The target is a STAS/SEC14 domain-containing protein from a Cytophagales bacterium.

Target sequence: MYTKKNSIATILLVNFIFYPLSLSHPVGMEQKNLNLELDDSSTTVYWNFEKMYLYVHTKHFENSEQFRQSLELEKDILARKDGRKILYEINELIEMSKEDRAHIRDEHIPHLVRKGLKFMALVTPHQQVMKDVFVDTIRGTFAEEDLEIQFFDAIEEAEDWLKTK

Starting minibinder sequence: MSRRTRAGIRAREEAVRAARRDGGDLQEAMRELLVYIAENVGLRSEEELDMVFMFYMLALGPDADDDDFDEDALRRDFRRAFRAR

Predicted starting complex, target first:
């Protein structure tokens, strides 16, 4: 998909680096009330100062190491900000190995909960199906860890829900 | 989704929990749950099907990590049931 456009991408990068298009206004999440921590082709992570939540959008990761580094960043930011709320944007399926799934379930999420995470909003275009199918699974799997998880099909709705918490 | 379909999912999730608790056939309980979902929930794409599958594998906890647990067979049966609609 991306291979044939390398020359065009190089030209755009040179223009951004050596001929800054400095007048581009950042989209609201990067400069308004935001602390951008990571924004690359794989993952966007920022802290929302106004609404007091961690935003994570993992688009793709090339390997387990990159994935684990993004998880460590989540831990670091939530600890530094004493964060209780996270919003994951999940637009595409992210395939994970058994080892990465086990790490999320057995290490990462329990760690975040022990450090104070209470609310997790999952934004996905498949919100209705996920919500319908996983009502009991959410209650049975994560409710005992004192973590509340909910699905939404738009960021604004997830933000509204997190605001009530 | 209909009330009957929700009840069907709940019953099969309970069978999964019982198999985990009592040492029953977890593989078969999961297969029955996934096939039921494929046949009754109105999944709109293989992307939706794959996302449902991934979340169930996350939710199963350590039992999904056993060498004797055949995740590939479950994924195959789930996709087959979906495609047969």
């Amino acid at each position: 998909m991306y291979t044939k456009k390398n020359s065009i991408a190089t030209i755009l990068l040179v223009n951004f680096i050596f001929y800054p298009l400095s007048l581009s206004h950042p989209v609201g999440m990067e400069q308004k009330n935001l602390n951008l921590e990571l924004d690359d082709s794989s993952t966007t992570v920022y802290w929302n100062f106004e609404k007091m939540y961690l935003y994570v959008h993992t688009k793709h990761f090339e390997n387990s190491e990159q994935f684990r580094q993004s998880l460590e960043l989540e831990k670091d930011i939530l600890a530094r900000k004493d964060g209780r709320k996270i919003l994951y944007e999940i637009n595409e399926l992210i395939e994970m190995s058994k080892e990465d799934r086990a790490h999320i379930r057995d290490e990462h999420i329990p760690h975040l909960v022990r450090k104070g995470l209470k609310f997790m909003a999952l934004v996905t275009p498949h919100q209705q199906v996920m919500k319908d199918v996983f009502v009991d699974t959410i209650r049975g799997t994560f409710a005992e860890e004192d973590l509340e998880i909910q699905f939404f099909d738009a960021i604004e709705e997830a933000e509204d829900w997190l605001k009530t918490k | 989704m209909s009330r009957r379909t929700r009840a069907g999912i709940r019953a099969r999730e309970e069978a999964v929990r019982a198999a985990r608790r009592d040492g029953g056939d977890l593989q078969e309980a999961m297969r029955e749950l996934l096939v039921y979902i494929a046949e009754n929930v109105g999944l709109r794409s293989e992307e939706e099907l794959d996302m449902v599958f991934m979340f169930y594998m996350l939710a199963l906890g350590p039992d999904a990590d056993d060498d004797d647990f055949d995740e590939d067979a479950l994924r195959r049966d789930f996709r087959r049931a979906f495609r047969a609609r």

Every structure and every verdict on binding below came from computation rather than experiment.

## Variant 1: Y56W

The first replacement, Y56W in binder helix 3, left predicted binding on par with the parent sequence, meaning the best design so far. Tyr56 had rested against the target's Val133 and Phe134. Tryptophan kept only Phe134, while the binder's Ile37 picked up Val133, perhaps evening out the exchange. The starting design stayed in place.

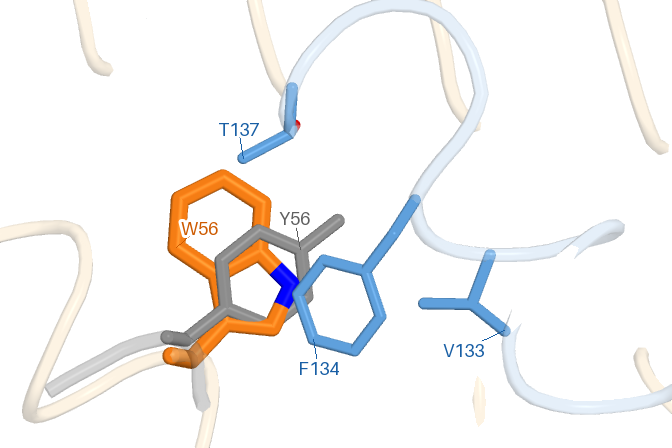
Y56W near target Val133, Phe134 and Thr137, with the old side chain in gray, the new one in orange and target residues in blue. Throughout, dashed lines are the polar contacts of just the one model drawn; the discussion ignores those that don't recur across predictions.

## Variant 2: R10M, L58F, D65N

No effect on affinity was expected from combining R10M, L58F and D65N, and none was kept. In helix 3, Phe58 retained leucine's contacts with target Arg101 and Ile104 and added Arg105 and Phe142. However, the loop's Asn65 gave up a salt bridge to target Arg105, and Met10 in helix 1 only grazed target Asp136. Gains and losses may have cancelled.

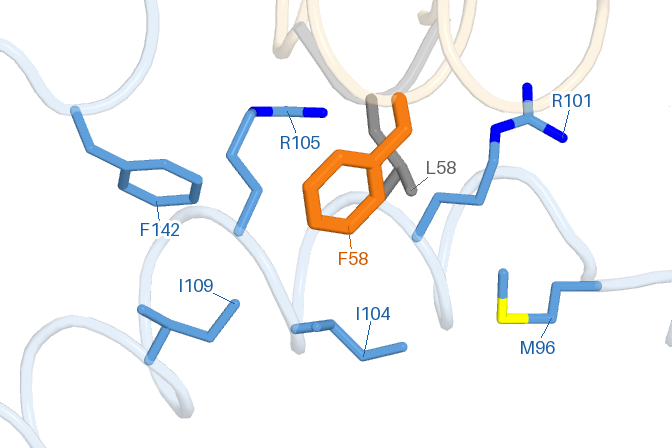
L58F among target residues including Arg101, Ile104, Arg105 and Phe142.

## Variant 3: E71L

For binding to the target, E71L in helix 4 was predicted to be detrimental. The binder's Glu71 had leaned on target Lys98 and formed a salt bridge with Arg101. Leucine, which has no charge to offer this basic patch, hardly reached the arginine. The lost pairing probably explained the decline, and glutamate stayed.

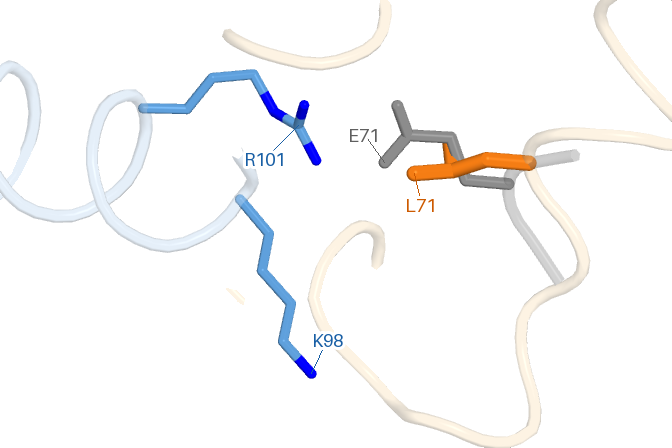
E71L beside target Lys98 and Arg101.

## Variant 4: E48M

With E48M in helix 3, binding was expected to decrease relative to the parent sequence. Methionine still lay against target His126 and Val129, but lacked glutamate's hydrogen bond to the histidine, and the binder's Glu47 lost touch with that residue too. A nonpolar chain of similar length was apparently no substitute for the acid, and it was dropped.

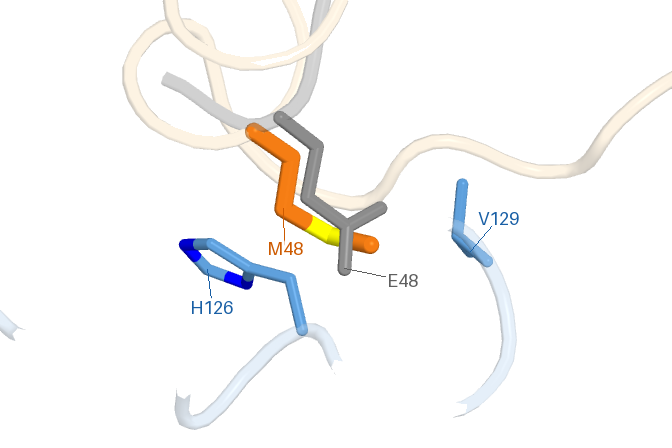
E48M next to target His126 and Val129.

## Variant 5: E71D

The E71D variant's modelled affinity seemed about the same as the parent sequence's, so it was not adopted. The shorter aspartate lost contact with target Lys98 but preserved the salt bridge to Arg101, and the binder's Arg75 paired with target Glu95. Set beside E71L, this suggested that charge mattered more than length at position 71.

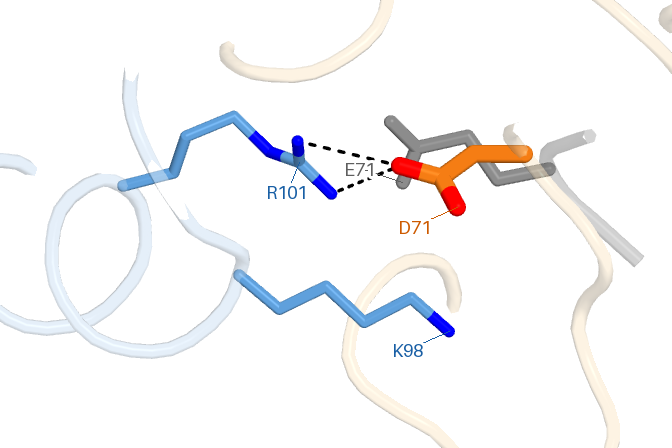
E71D with target Lys98 and Arg101.

## Variant 6: M54N

Next came M54N in helix 3, whose computed binding was weaker than the parent sequence's. The binder's Met54 had nestled against target Leu93 and Met96, whereas asparagine merely brushed Ile94 and Arg101. A short polar amide was likely a poor cover for that greasy surface, and methionine was retained.

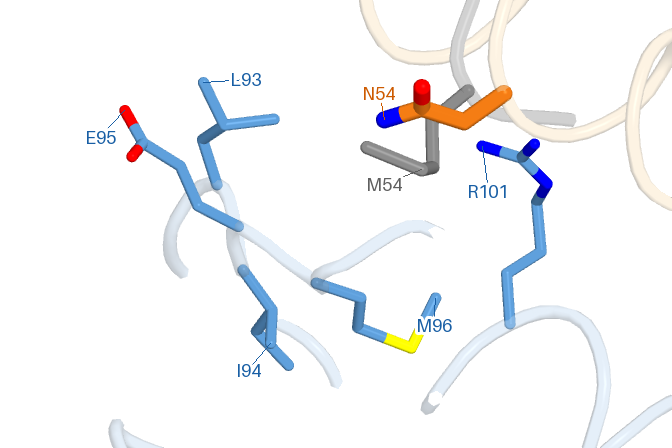
M54N near target Leu93, Ile94, Met96 and Arg101.

## Variant 7: I9Y

The expected effect of I9Y, in helix 1, on affinity was negligible. Isoleucine had scarcely met target Val133, while tyrosine pressed against it and hydrogen-bonded to its backbone. Elsewhere, binder Val52 and Phe55 lost their respective contacts with target Phe134 and Phe151, which may have offset the gain. The parent sequence was unchanged.

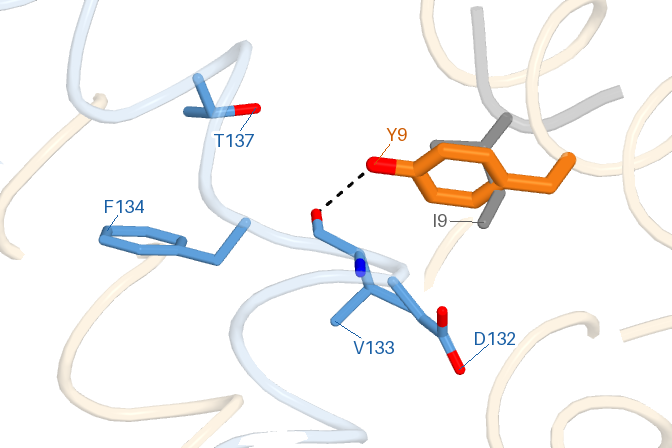
I9Y alongside target Asp132, Val133, Phe134 and Thr137.

## Variant 8: E47Y, F55M, D65W

Together, E47Y, F55M and D65W were neutral for predicted binding and were not carried forward. In helix 3, Tyr47 hydrogen-bonded to the target backbone from Asn91 to Leu93. Met55 held target Met130 and Phe134 but traded Leu122 and Phe151 for Ile138. The loop's Trp65 exchanged a salt bridge with target Arg105 for contacts around Lys98. The tie could have concealed both helpful and harmful replacements.

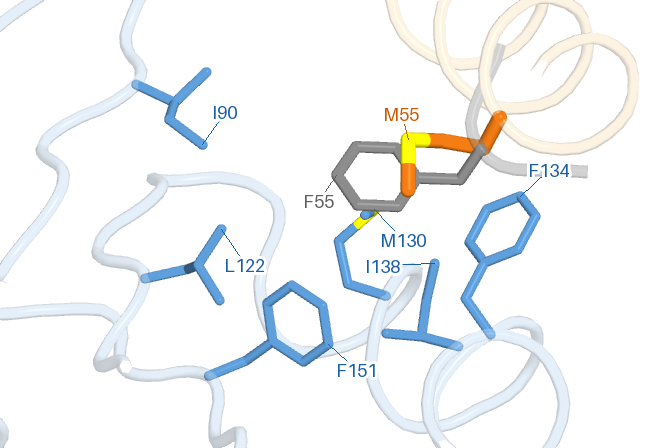
F55M among target residues including Leu122, Met130, Phe134, Ile138 and Phe151.

## Variant 9: R10K

After R10K in helix 1, binding was expected to stay level with the parent sequence. Neither arginine nor lysine made a lasting contact with the target in these models, and the positive charge was conserved, so there was little to tell them apart. Arginine remained.

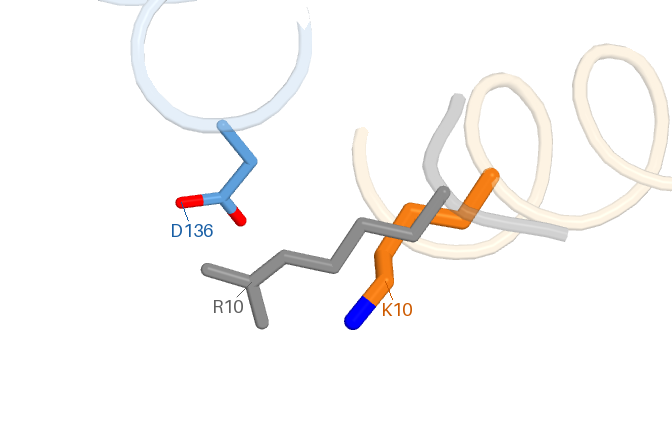
R10K shown with target Asp136.

## Variant 10: L43Y

The L43Y variant appeared to have lower predicted affinity than the parent sequence and was set aside. Leu43, in a binder loop, had sat against target Val129, which tyrosine only skimmed. Binder Glu47 and Asp50 also came away from target His126 and Leu93, hinting that the bulkier ring disturbed how nearby helix 3 was seated.

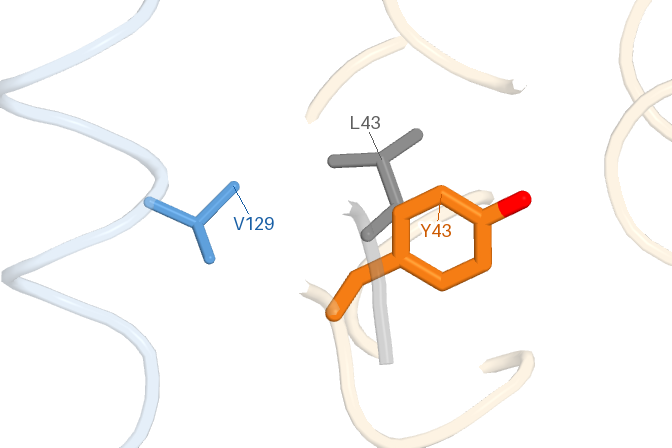
L43Y beside target Val129.

## Variant 11: V41F, P62Y, A64D

This variant combined the loop replacements V41F, P62Y and A64D, and its computed binding was stronger than the parent sequence's. Where valine had only grazed target Val133, Phe41 lay against both Asp132 and Val133. Tyr62 and Asp64 made just glancing contacts with the target helix bearing Lys98 and Arg105, much like their predecessors.

Elsewhere, binder Arg17 gained a hydrogen bond to the backbone of target Thr137, while binder Glu48 lost its bond to target His126. No single replacement could be credited, and all three entered the new parent sequence.

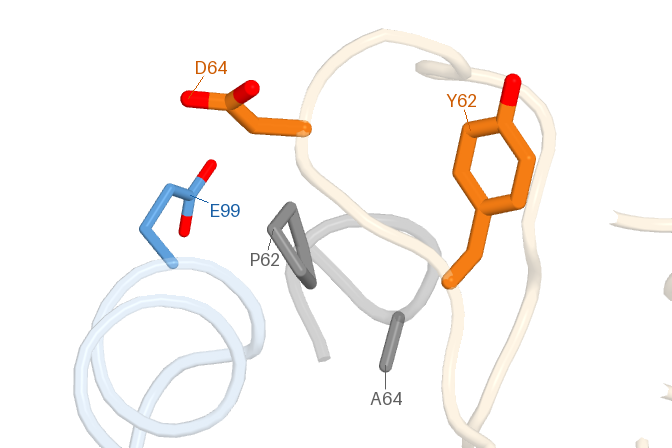
P62Y and A64D near target Glu99, with the old binder laid onto the new pose.

## Variant 12: E48D, F55L, A59F

The joint effect of E48D, F55L and A59F, all in helix 3, was detrimental to predicted affinity. Asp48 hydrogen-bonded to target His126, but Leu55 fell short of target Ile90 and Phe151, which phenylalanine had reached. Phe59 met target Ile138 and Phe142 in place of alanine's Phe134 and Thr141. Poorer filling at position 55 was one plausible cause, and the set was discarded.

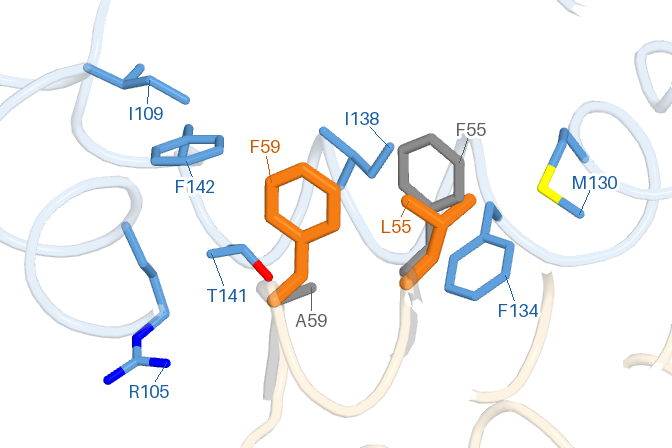
A59F and F55L with target residues including Met130, Phe134, Ile138 and Phe142.

## Variant 13: R17I, F55M, Y56D

For modelled binding, the combination of R17I, F55M and Y56D was harmful, and it was not kept. The binder's Tyr56 had engaged target Val133, Phe134 and Thr137 through packing and hydrogen bonds, all of which aspartate lost. Met55 missed target Ile90 and Phe151, and Ile17 in helix 1 swapped a hydrogen bond to target Thr137 for contact with Gly140. Removing aromatic rings and placing a charge by a hydrophobic surface could both have contributed.

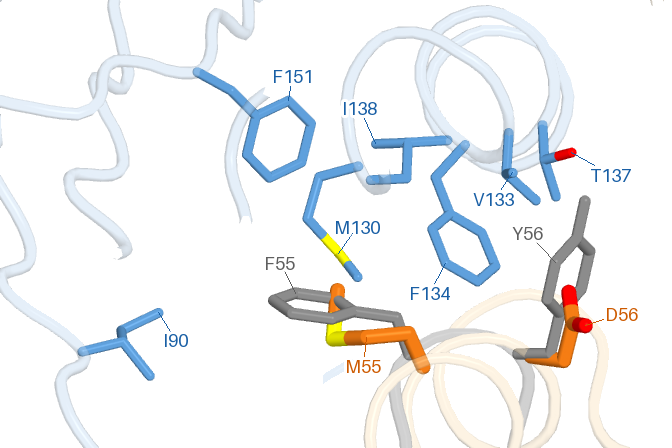
F55M and Y56D with target residues including Ile90, Val133, Phe134, Thr137 and Phe151.

## Variant 14: A59L

With A59L in helix 3, binding was expected to increase relative to the parent sequence. Alanine had touched target Phe134 and made a backbone hydrogen bond to Thr141. Leucine spread across Phe134, Thr137, Ile138 and Thr141, along one face of a target helix. It probably filled space that a methyl group left open, and it joined the parent sequence.

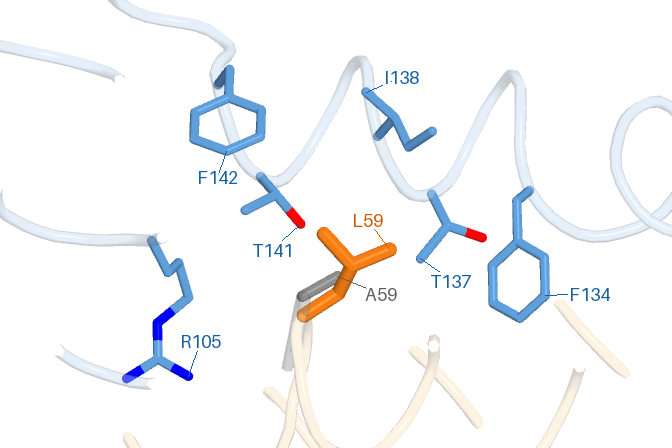
A59L against target residues including Phe134, Thr137, Ile138 and Thr141.

## Variant 15: R10K, R17K, F55H

The variant carrying R10K, R17K and F55H showed far lower predicted affinity than the parent sequence and was rejected. By now, binder Arg10 hydrogen-bonded to target Val133, and binder Arg17 to target Thr137 and Thr141. Neither lysine held a contact, so the earlier tolerance of R10K might no longer have applied. His55 also lost target Ile90 and Phe151, and its polar ring likely suited those oily surroundings poorly.

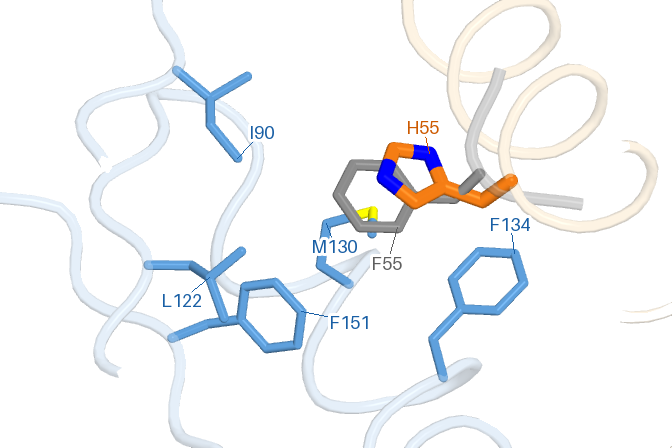
F55H among target Ile90, Leu122, Met130, Phe134 and Phe151.

## Variant 16: F41V

F41V restored the binder's original loop residue, and computed binding was stronger than the parent sequence's, so valine was carried forward. Phenylalanine had touched target Val129, Asp132 and Val133, while valine kept only Val133, so the contacts did not explain the gain. The reversal did suggest that variant 11 owed its improvement to P62Y, A64D or both.

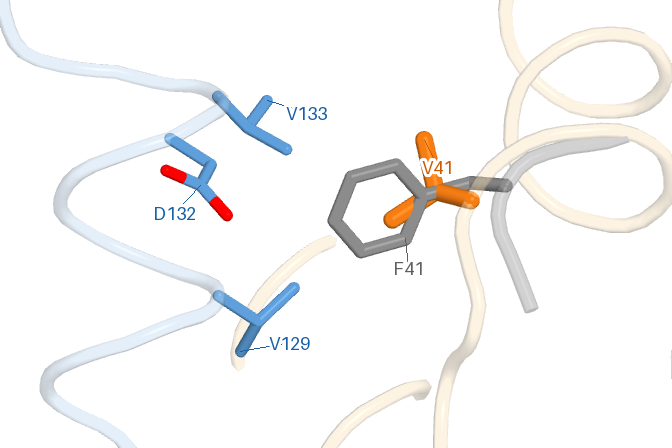
F41V near target Val129, Asp132 and Val133.

## Variant 17: E48H

The predicted effect of E48H on affinity was strongly detrimental, and glutamate stayed. Histidine touched the same target residues, His126 and Val129, but farther along helix 3, binder Met54 lost target Ile94 and binder Phe55 lost target Ile90. As with E48M, removing the acid may have unsettled the helix. The hydrogen bond to His126 could not be the whole story, since the parent sequence already lacked it.

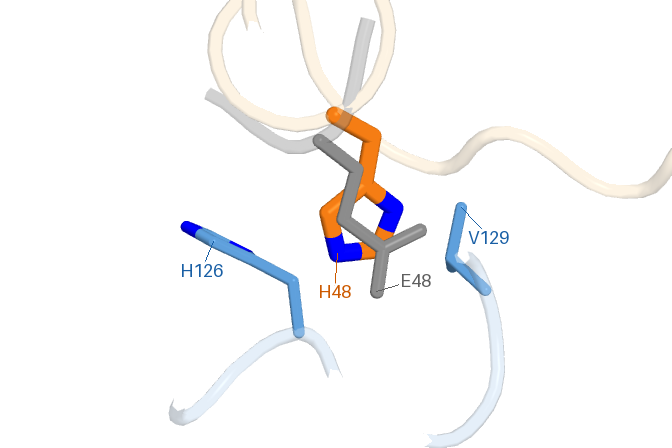
E48H beside target His126 and Val129.

## Variant 18: R20D, L59V, D63W

Taken together, R20D, L59V and D63W were unfavorable for predicted binding and were not adopted. Asp20 in helix 1 removed a positive charge from near target Arg105, but the loop's Trp63 sacrificed a salt bridge to that same arginine. Val59 kept target Thr141 while losing Phe134, Thr137 and Ile138. These losses presumably outweighed any relief from repulsion.

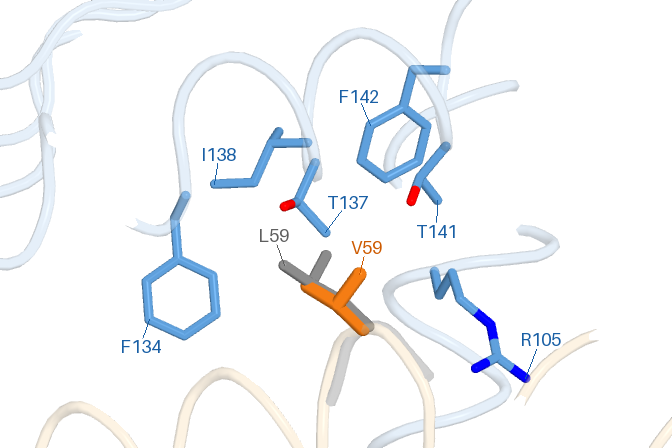
L59V with target residues including Arg105, Phe134, Thr137, Ile138 and Thr141.

## The resulting design

Variant 16 was the best overall, differing from the start by A59L, P62Y and A64D. Its predicted binding was far better than the starting design's, and its interface was modelled with confidence.

Final sequence: MSRRTRAGIRAREEAVRAARRDGGDLQEAMRELLVYIAENVGLRSEEELDMVFMFYMLLLGYDDDDDDFDEDALRRDFRRAFRAR

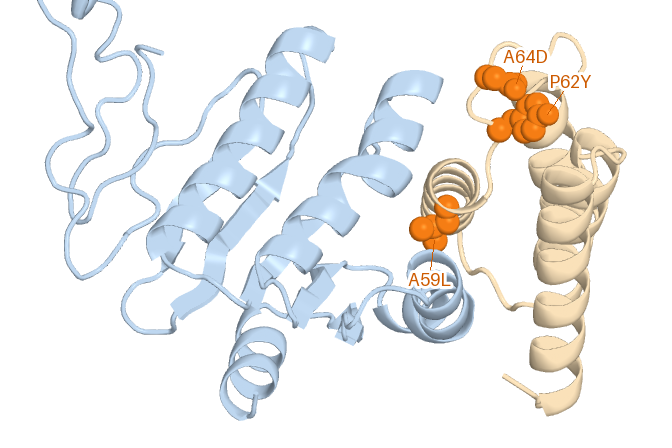
The whole final complex, with the target in pale blue, the binder in pale orange and side chains that differ from the start as orange spheres.

## What this target wants

The predictions favored a hydrophobic face on binder helix 3. Met51 and Met54 covered the region around target Leu93, Phe55 reached target Ile90, Met130, Phe134 and Phe151, and an aromatic ring at position 56 met target Phe134. Leucine at binder position 59, lying along the target helix from Phe134 to Thr141, gave the most readily explained gain.

Around that core, the models preferred glutamate at binder position 48 and an acid at 71 to pair with target Arg101. Binder Asp63 paired with target Arg105, and binder Arg10 with target Asp136, though neither pairing was tested alone. In the binder's loops, the predictions favored Val41 and Leu43, along with Tyr62 and Asp64, which were only tried together.

The replacements to avoid, by these predictions, were a small polar residue at binder position 54, loss of the acid at 48 or 71, and aromatic bulk at 41 or 43. Smaller or more polar residues at 55 and 56 also looked risky, although that evidence came only from combined replacements.